# Designing a minibinder for the SurA PpiC domain

The target is the PpiC domain of the chaperone SurA from Aromatoleum aromaticum.

Target sequence: LEQTRARHILIRTSEILNDSEAESRLLGLRERVVNGASFAELAKAHSADLSSAKGGDLGWLSPGDTVPEFERTMNALKPGEVSAPVRSPFGWHLIQVEA

Starting binder sequence: SVDEEAARKVVEALRKFKSGELSGKEAFMSIMRVLMAQNILVKEGIAKLKRVVQYLSLEELRTLYEVVDSMKEENPKLAKKMLEVIEKRIKELQ

Structure prediction before any mutation:
């Protein structure tokens, strides 16, 4: 019933960028956000998802709009919070809930 | 085409599942990476699946059904949506 507005940054894993490196990059980006950097600007610069052009903005999300790994992490966040890096089939995500 | 290329990658994951090289979960994850390569939203992945199934044989569709059905407990909403697409295409080909 409830919708959540969220942004995310995706780092895709590949033959040349493994899980550890993807997670490490997101930990660094998370630290920058905690210290005042714009999540939206970091998403534009770093995210592999098409939402990067919109600062990672996914709009208003209903239950089932994203895969369960993403959704569970998103649902645990309070407005304004930024998640720890989370693994999904797509690679690694940093998630921020707007509302 | 981009959709035909995606279909070939899906078929490869299904082949690995049949050979035992990938578990059902591993095959499902590989397929989801293909379907949602550009966008993590479920509705876009379903739209891609609708296009991809046009390139799959009946046997490949039945294997895909098996893989997705095995994930029903872990992701019931996504699995249900995907199974509906696969079932419709199977019926069209029978």
């Amino acid at each position: 019933l409830e919708q959540t507005r969220a942004r995310h940054i995706l780092i895709r894993t590949s033959e040349i960028l493994n899980d550890s490196e993807a997670e490490s990059r997101l930990l660094g980006l998370r630290e920058r956000v905690v210290n005042g950097a714009s999540f939206a600007e970091l998403a534009k610069a770093h995210s592999a998802d098409l939402s990067s052009a919109k600062g990672g903005d996914l709009g208003w999300l209903s239950p089932g709009d994203t895969v369960p790994e993403f959704e569970r992490t998103m649902n645990a966040l309070k407005p304004g919070e930024v998640s720890a890096p989370v693994r999904s089939p797509f690679g690694w995500h940093l998630i921020q809930v707007e509302a | 085409s981009v959709d035909e290329e995606a279909a070939r990658k899906v078929v490869e994951a299904l082949r690995k599942f049949k050979s035992g090289e990938l578990s059902g979960k591993e095959a499902f994850m590989s397929i989801m990476r293909v379907l949602m390569a550009q966008n993590i939203l479920v509705k876009e992945g379903i739209a891609k699946l609708k296009r991809v199934v046009q390139y799959l044989s009946l046997e490949e569709l039945r294997t895909l059904y098996e893989v997705v059905d095995s994930m029903k407990e872990e992701n019931p909403k996504l699995a249900k949506k995907m199974l509906e697409v696969i079932e419709k295409r199977i019926k069209e080909l029978q």

All structures and changes in binding described here are predicted by computer rather than measured.

## 1. M36->V

Problem: What happens when M36->V puts a short, branched side chain in the binder's second helix?

Solution: The design underperforms the start in silico. M36 rests against the target's F90, and with valine there is no reliable prediction of the complex. Valine may be too short to reach that ring. The start remains the incumbent, the best design so far.

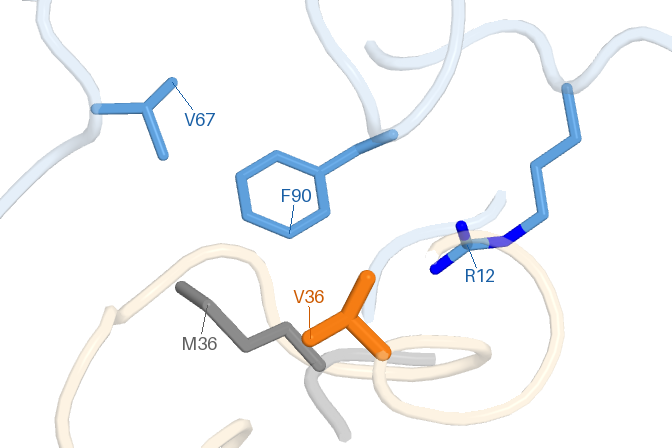
Binder edit M36->V, with the old side chain in gray, the new one in orange and target residues R12, V67 and F90 in blue. The close-ups each come from a single predicted structure, whose polar contacts are dashed; the text follows the consensus of the predictions, so the two can differ.

## 2. M32->E and L41->H

Problem: How does the binder fare with more polar side chains, M32->E in helix 2 and L41->H in the following loop?

Solution: It underperforms in silico. M32 grazes the target's F90, and L41 grazes its L58, L61, D65 and T66. The edited binder cannot be placed with confidence. These partly nonpolar surroundings may disfavor polar groups, but neither edit can be blamed individually.

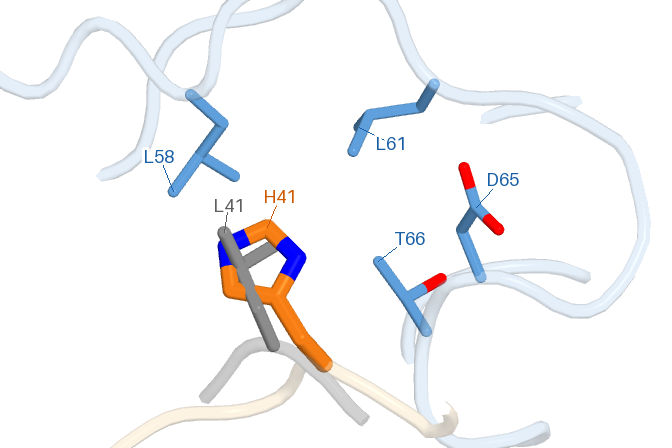
Binder edit L41->H with target residues L58, L61, D65 and T66.

## 3. I40->S

Problem: What does I40->S, which trades a hydrocarbon side chain for a small polar one, do in that loop?

Solution: In silico, serine underperforms. I40 nestles among the target's H8, L58, F70 and F90, whereas the serine design has no dependable bound position. Serine probably leaves this largely hydrophobic pocket underfilled.

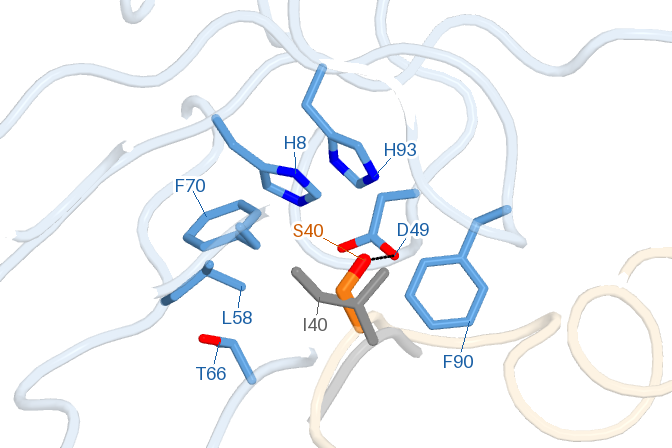
Binder edit I40->S with target residues including H8, L58, F70 and F90.

## 4. N75->Y

Problem: N75->Y places an aromatic ring in a later binder loop. How does it compare?

Solution: This design outperforms the incumbent by a wide margin in silico. Asparagine lies against the target's P68. Tyrosine keeps that contact, extends to E69 and P89, and hydrogen bonds to E69. The binder's M32 also settles against the target's P89 and F90. Tyrosine plausibly suits the site because its ring can cover prolines while its hydroxyl can pair with a carboxylate. N75->Y is carried forward.

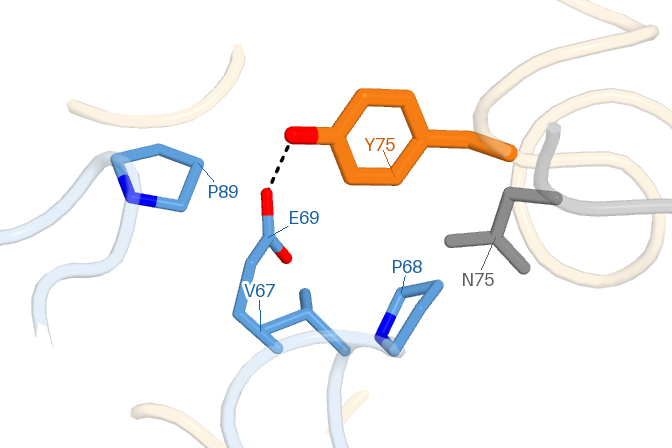
Binder edit N75->Y with target residues V67, P68, E69 and P89.

## 5. L41->I

Problem: Does it matter when L41->I moves the branch point of a binder loop side chain?

Solution: The isomer underperforms in silico. Both residues only brush the target's L58, L61, D65 and T66, but the neighboring binder residue I40 loses a backbone hydrogen bond to the target's D49. Branching nearer the backbone may shift the loop.

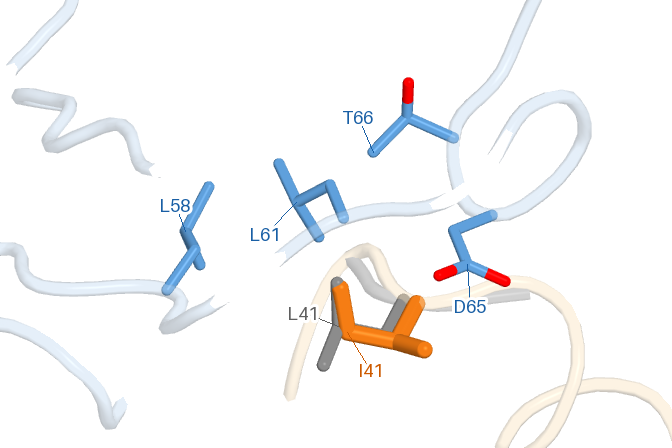
Binder edit L41->I with target residues L58, L61, D65 and T66.

## 6. M32->R and R33->F

Problem: What follows when M32->R and R33->F move a positive charge along binder helix 2 and add a ring?

Solution: The pair underperforms badly in silico. In the incumbent, M32 covers the target's P89 and F90, while R33 leans on P89 and hydrogen bonds to its backbone. The new design yields no trustworthy arrangement. Charge on a nonpolar patch and loss of the hydrogen bond donor are both possible causes.

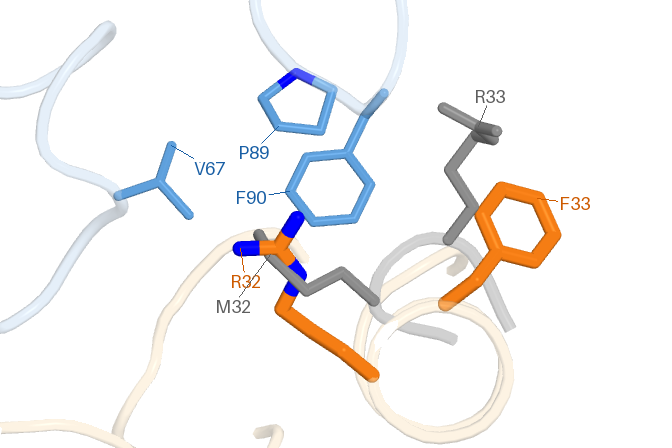
Binder edits M32->R and R33->F with target residues V67, P89 and F90.

## 7. I40->H

Problem: How does a polar ring, introduced by I40->H, serve in the binder loop?

Solution: Histidine greatly underperforms isoleucine in silico. The incumbent's I40 contacts the target's H8, D49, L58, F70 and F90, and its backbone hydrogen bonds to D49. With histidine, the binder's placement is uncertain. Together with the serine result, this suggests that the pocket needs nonpolar character as well as bulk.

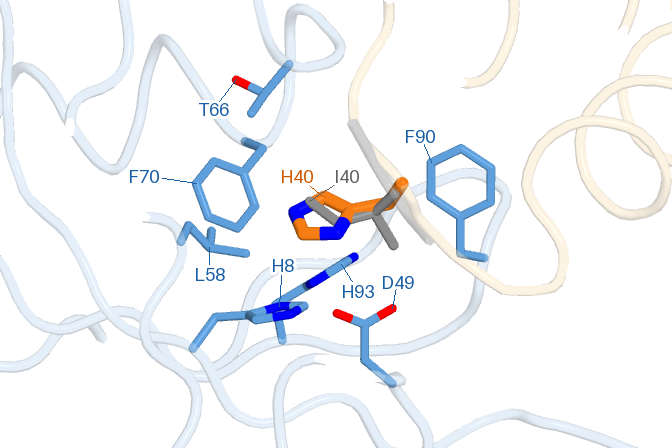
Binder edit I40->H with target residues including H8, D49, L58, F70 and F90.

## 8. Q38->K

Problem: What is the effect of adding a positive charge to the same loop with Q38->K?

Solution: The design roughly matches the incumbent in silico, and Q38 stays. Either residue makes a backbone-to-backbone hydrogen bond with the target's L50. That bond uses no side chain atoms, which probably explains the tolerance.

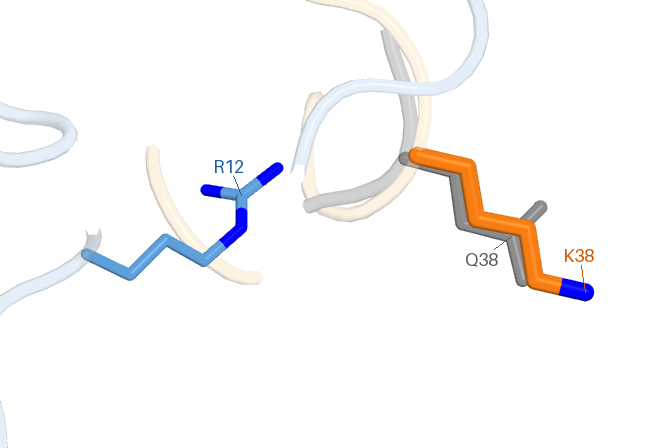
Binder edit Q38->K with target residue R12.

## 9. V42->S

Problem: V42->S brings a hydroxyl to the binder's third helix. How does the design respond?

Solution: It underperforms in silico. V42 sits against the target's D65 and T66 and shares a backbone hydrogen bond with D65. Serine keeps the D65 contacts and adds hydrogen bonds to the target's backbone at G64 and D65, but gives up T66. The new bonds may not repay the lost packing, since polar groups must shed water to form them.

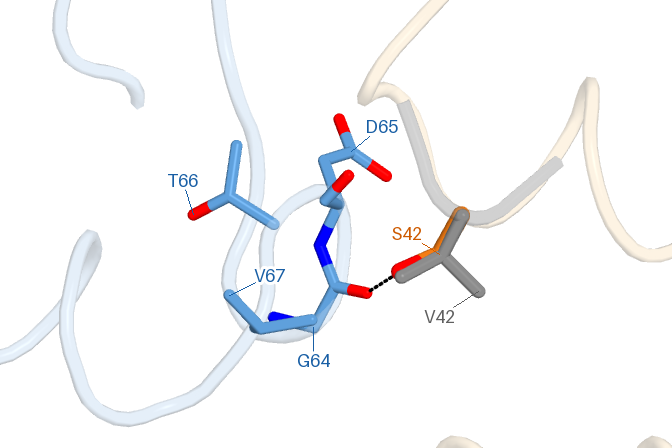
Binder edit V42->S with target residues G64, D65, T66 and V67.

## 10. V42->A

Problem: What if V42->A shrinks that side chain while keeping it nonpolar?

Solution: Alanine also underperforms in silico. It retains the contacts with the target's D65 but loses T66, and the binder's I40 loses its backbone bond to the target's D49. Both small replacements forfeit T66, suggesting that valine's reach matters.

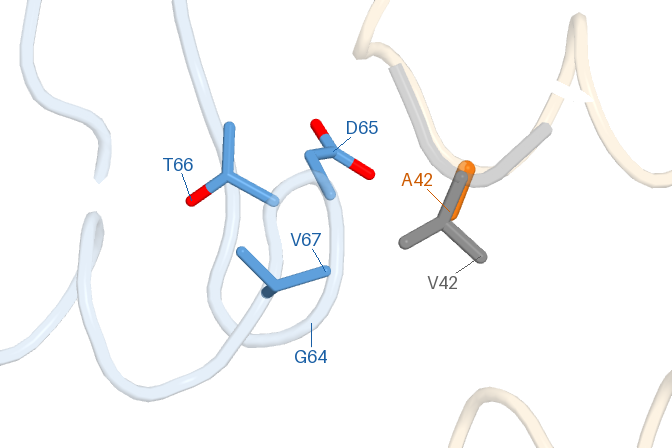
Binder edit V42->A with target residues G64, D65, T66 and V67.

## 11. A37->L and L78->F

Problem: How do larger hydrophobic residues fare, with A37->L in the binder loop and L78->F in helix 5?

Solution: Together they underperform in silico. L37 simply keeps alanine's backbone hydrogen bond to the target's R12. L78 lightly touches the target's V67, whereas F78 finds no consistent partner. The added bulk gains no contact, though the cause of the decline is unclear.

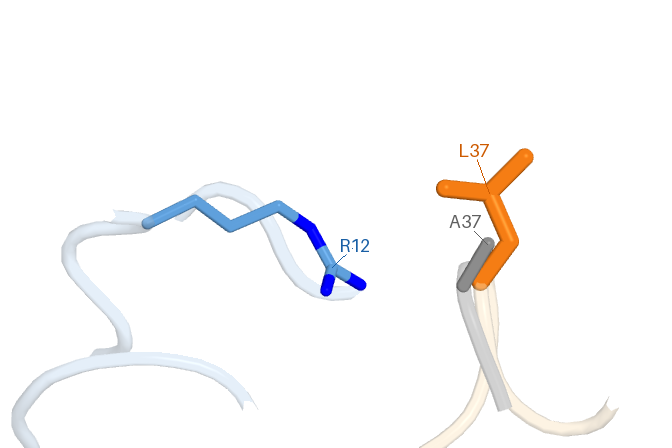
Binder edit A37->L with target residue R12.

## 12. A37->Y and Y75->W

Problem: What comes of placing large aromatics in both binder loops through A37->Y and Y75->W?

Solution: In silico, the combination underperforms by a large margin. Y37 keeps the backbone bond to the target's R12 and adds packing there. W75 still meets the target's P68 but loses tyrosine's contacts with E69 and P89, including the E69 hydrogen bond. The target's P89 also loses its packing with binder M32 and its hydrogen bond from binder R33. These losses point toward Y75->W, although neither edit is tested alone.

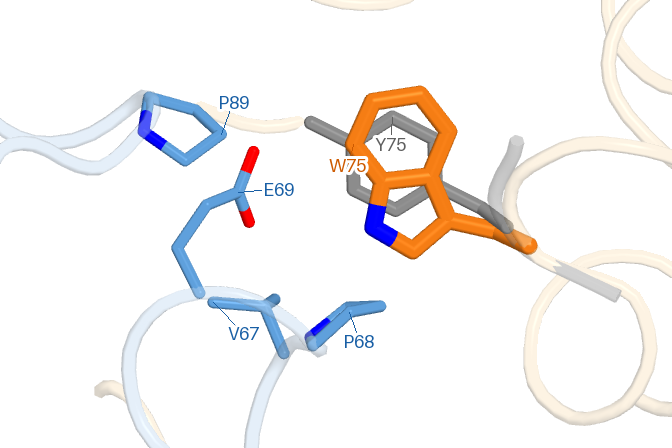
Binder edit Y75->W with target residues V67, P68, E69 and P89.

## 13. Q38->V and V42->A

Problem: How does V42->A in binder helix 3 behave alongside the loop edit Q38->V?

Solution: This design underperforms the incumbent in silico. V38 preserves the backbone bond with the target's L50 and now packs against it too. However, A42 again loses the target's T66, and binder I40 slips off the target's L58. The extra L50 contact appears insufficient to compensate.

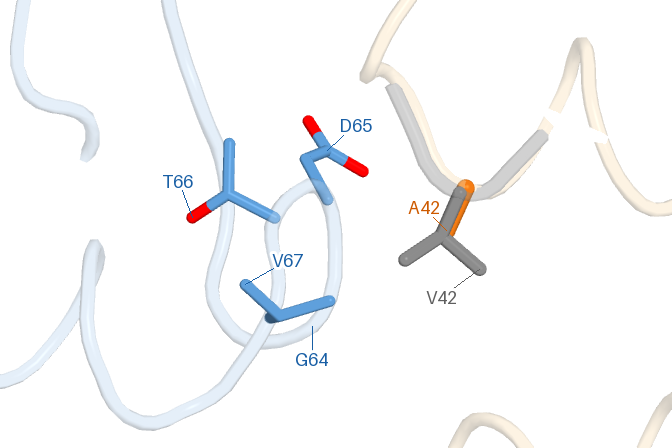
Binder edit V42->A with target residues G64, D65, T66 and V67.

## 14. L78->N

Problem: What does a polar amide do in binder helix 5, as in L78->N?

Solution: Asparagine underperforms leucine in silico. L78 skims the target's V67, and N78 skims both V67 and P68. Meanwhile, binder M32 loses its packing against the target's P89. The effect may be indirect, with leucine helping to position other binder residues.

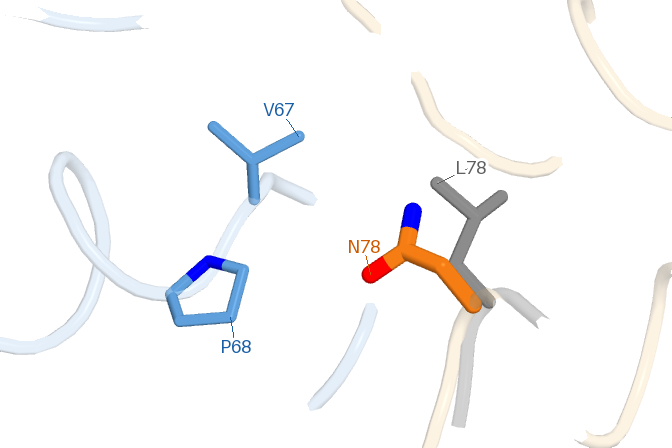
Binder edit L78->N with target residues V67 and P68.

## 15. I40->K

Problem: I40->K gives the binder loop a long, flexible, charged side chain. What results?

Solution: The design underperforms severely in silico. Isoleucine's fit against the target's H8, D49, L58, F70 and F90 gives way to a complex that cannot be reliably modelled. Even with acidic D49 nearby, burying a charge in this pocket is probably too costly.

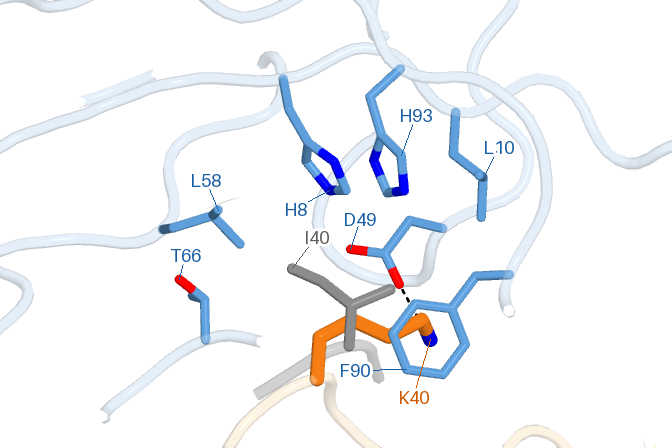
Binder edit I40->K with target residues including H8, L10, D49, L58 and F90.

## 16. M32->L and M36->F

Problem: What happens when M32->L and M36->F replace methionines in binder helix 2 with other hydrophobic residues?

Solution: The pair outperforms the incumbent in silico, and both edits are carried forward. F36 maintains contact with the target's F90 and gains a backbone hydrogen bond to its R12. L32 packs against the target's P89 but no longer F90, and binder R33 stops packing against P89. Aromatic contact with F90 and less flexible side chains may help, but the credit cannot be divided between the edits.

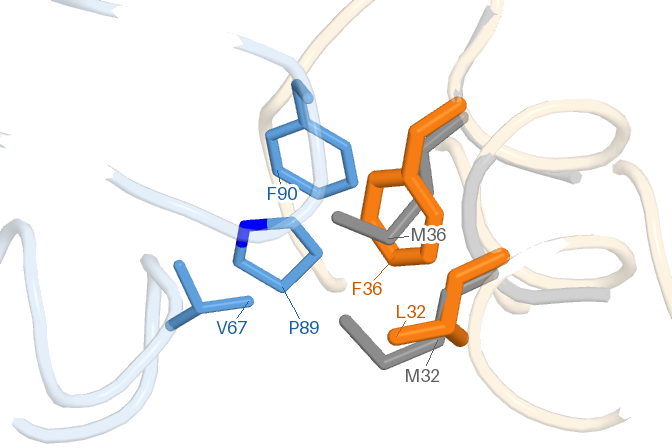
Binder edits M32->L and M36->F with target residues V67, P89 and F90.

## 17. L32->A

Problem: How does the new incumbent respond when L32->A trims that helix 2 residue to a methyl group?

Solution: The trimmed design underperforms sharply in silico. L32 presses on the target's P89, while alanine scarcely reaches P89 or F90. This position seems to need enough nonpolar bulk to span the gap to the proline.

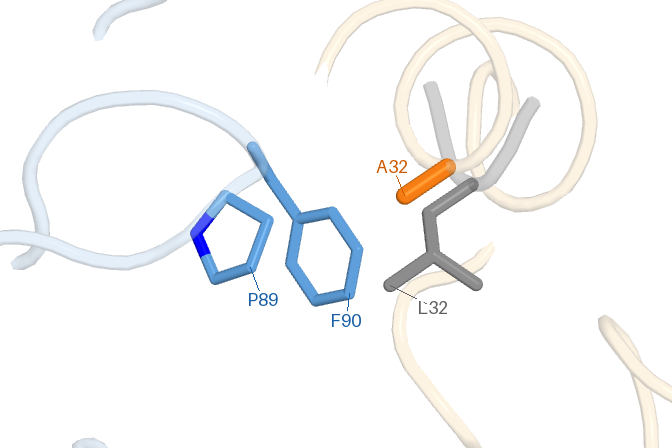
Binder edit L32->A with target residues P89 and F90.

## 18. Y75->M

Problem: What changes when Y75->M exchanges the binder's loop tyrosine for a flexible, nonpolar chain?

Solution: Methionine underperforms heavily in silico. It contacts the target's V67 and P68 but loses E69 and P89, along with the E69 hydrogen bond. Binder I40 gains packing against the target's F70, evidently too little to compensate. Asparagine, tryptophan and methionine all miss E69 and P89, which supports those contacts as the source of tyrosine's advantage.

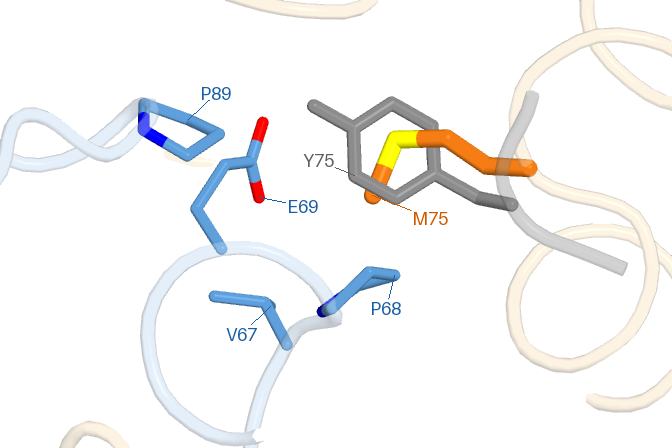
Binder edit Y75->M with target residues V67, P68, E69 and P89.

## 19. M29->V

Problem: How does a short, branched side chain fare earlier in binder helix 2, with M29->V?

Solution: Valine outperforms methionine in silico, and the edit is kept. Both residues lie against the target's P89, so the contacts at this position do not explain the gain. Valine may make the same contact while giving up less flexibility.

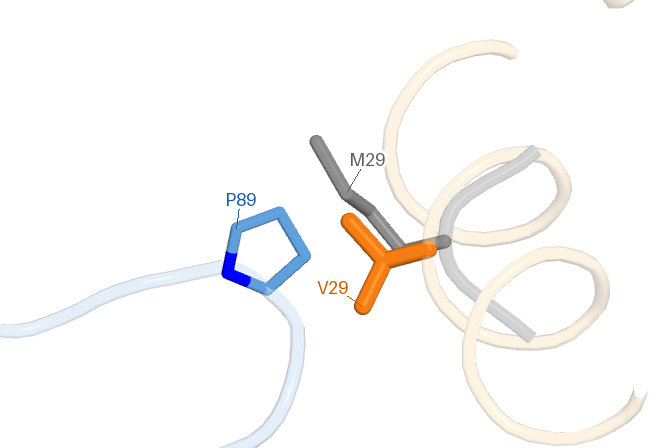
Binder edit M29->V with target residue P89.

## What the target wants from a binder

The best design overall carries M29->V, M32->L, M36->F and N75->Y. It far outperforms the start in silico, and its interface is predicted with confidence.

Final binder sequence: SVDEEAARKVVEALRKFKSGELSGKEAFVSILRVLFAQNILVKEGIAKLKRVVQYLSLEELRTLYEVVDSMKEEYPKLAKKMLEVIEKRIKELQ

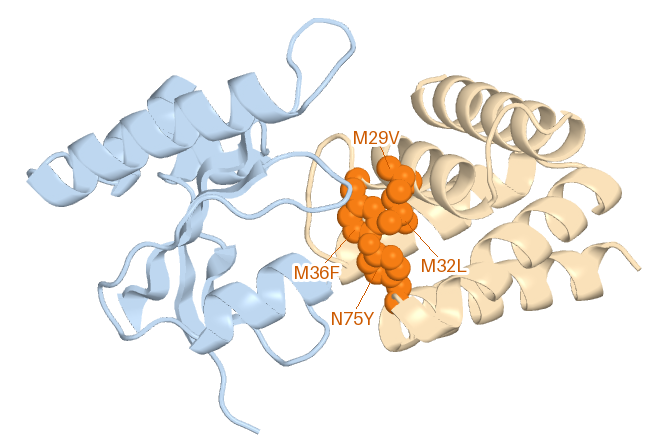
The final complex, with the target in pale blue, the binder in pale orange and side chains that differ from the start as orange spheres.

The predictions favor isoleucine at binder position 40, filling the pocket formed by the target's H8, D49, L58, F70 and F90. They also favor tyrosine at binder position 75, spanning the target's P68 and P89 and hydrogen bonding to its E69.

Along binder helix 2, the preferred surface is mostly hydrophobic, with V29 and L32 against the target's P89 and F36 against its F90. Binder R33 adds hydrogen bonds to the target's T13 and P89 backbone, despite lying near the like charge of target R87.

Binder residues 36, 37, 38, 40 and 42 use their backbones to hydrogen bond with the target's R12, D49, L50 and D65. Within this stretch, position 38 tolerates lysine, while the predictions favor leucine at 41 and valine at 42, which reaches the target's T66.

The predictions argue against polar or charged residues at binder position 40, small side chains at 32, 36 and 42, and replacements for Y75 that abandon the target's E69 and P89. They also favor keeping the binder's L41 and L78, where edits can weaken predicted binding even though these residues hardly meet the target.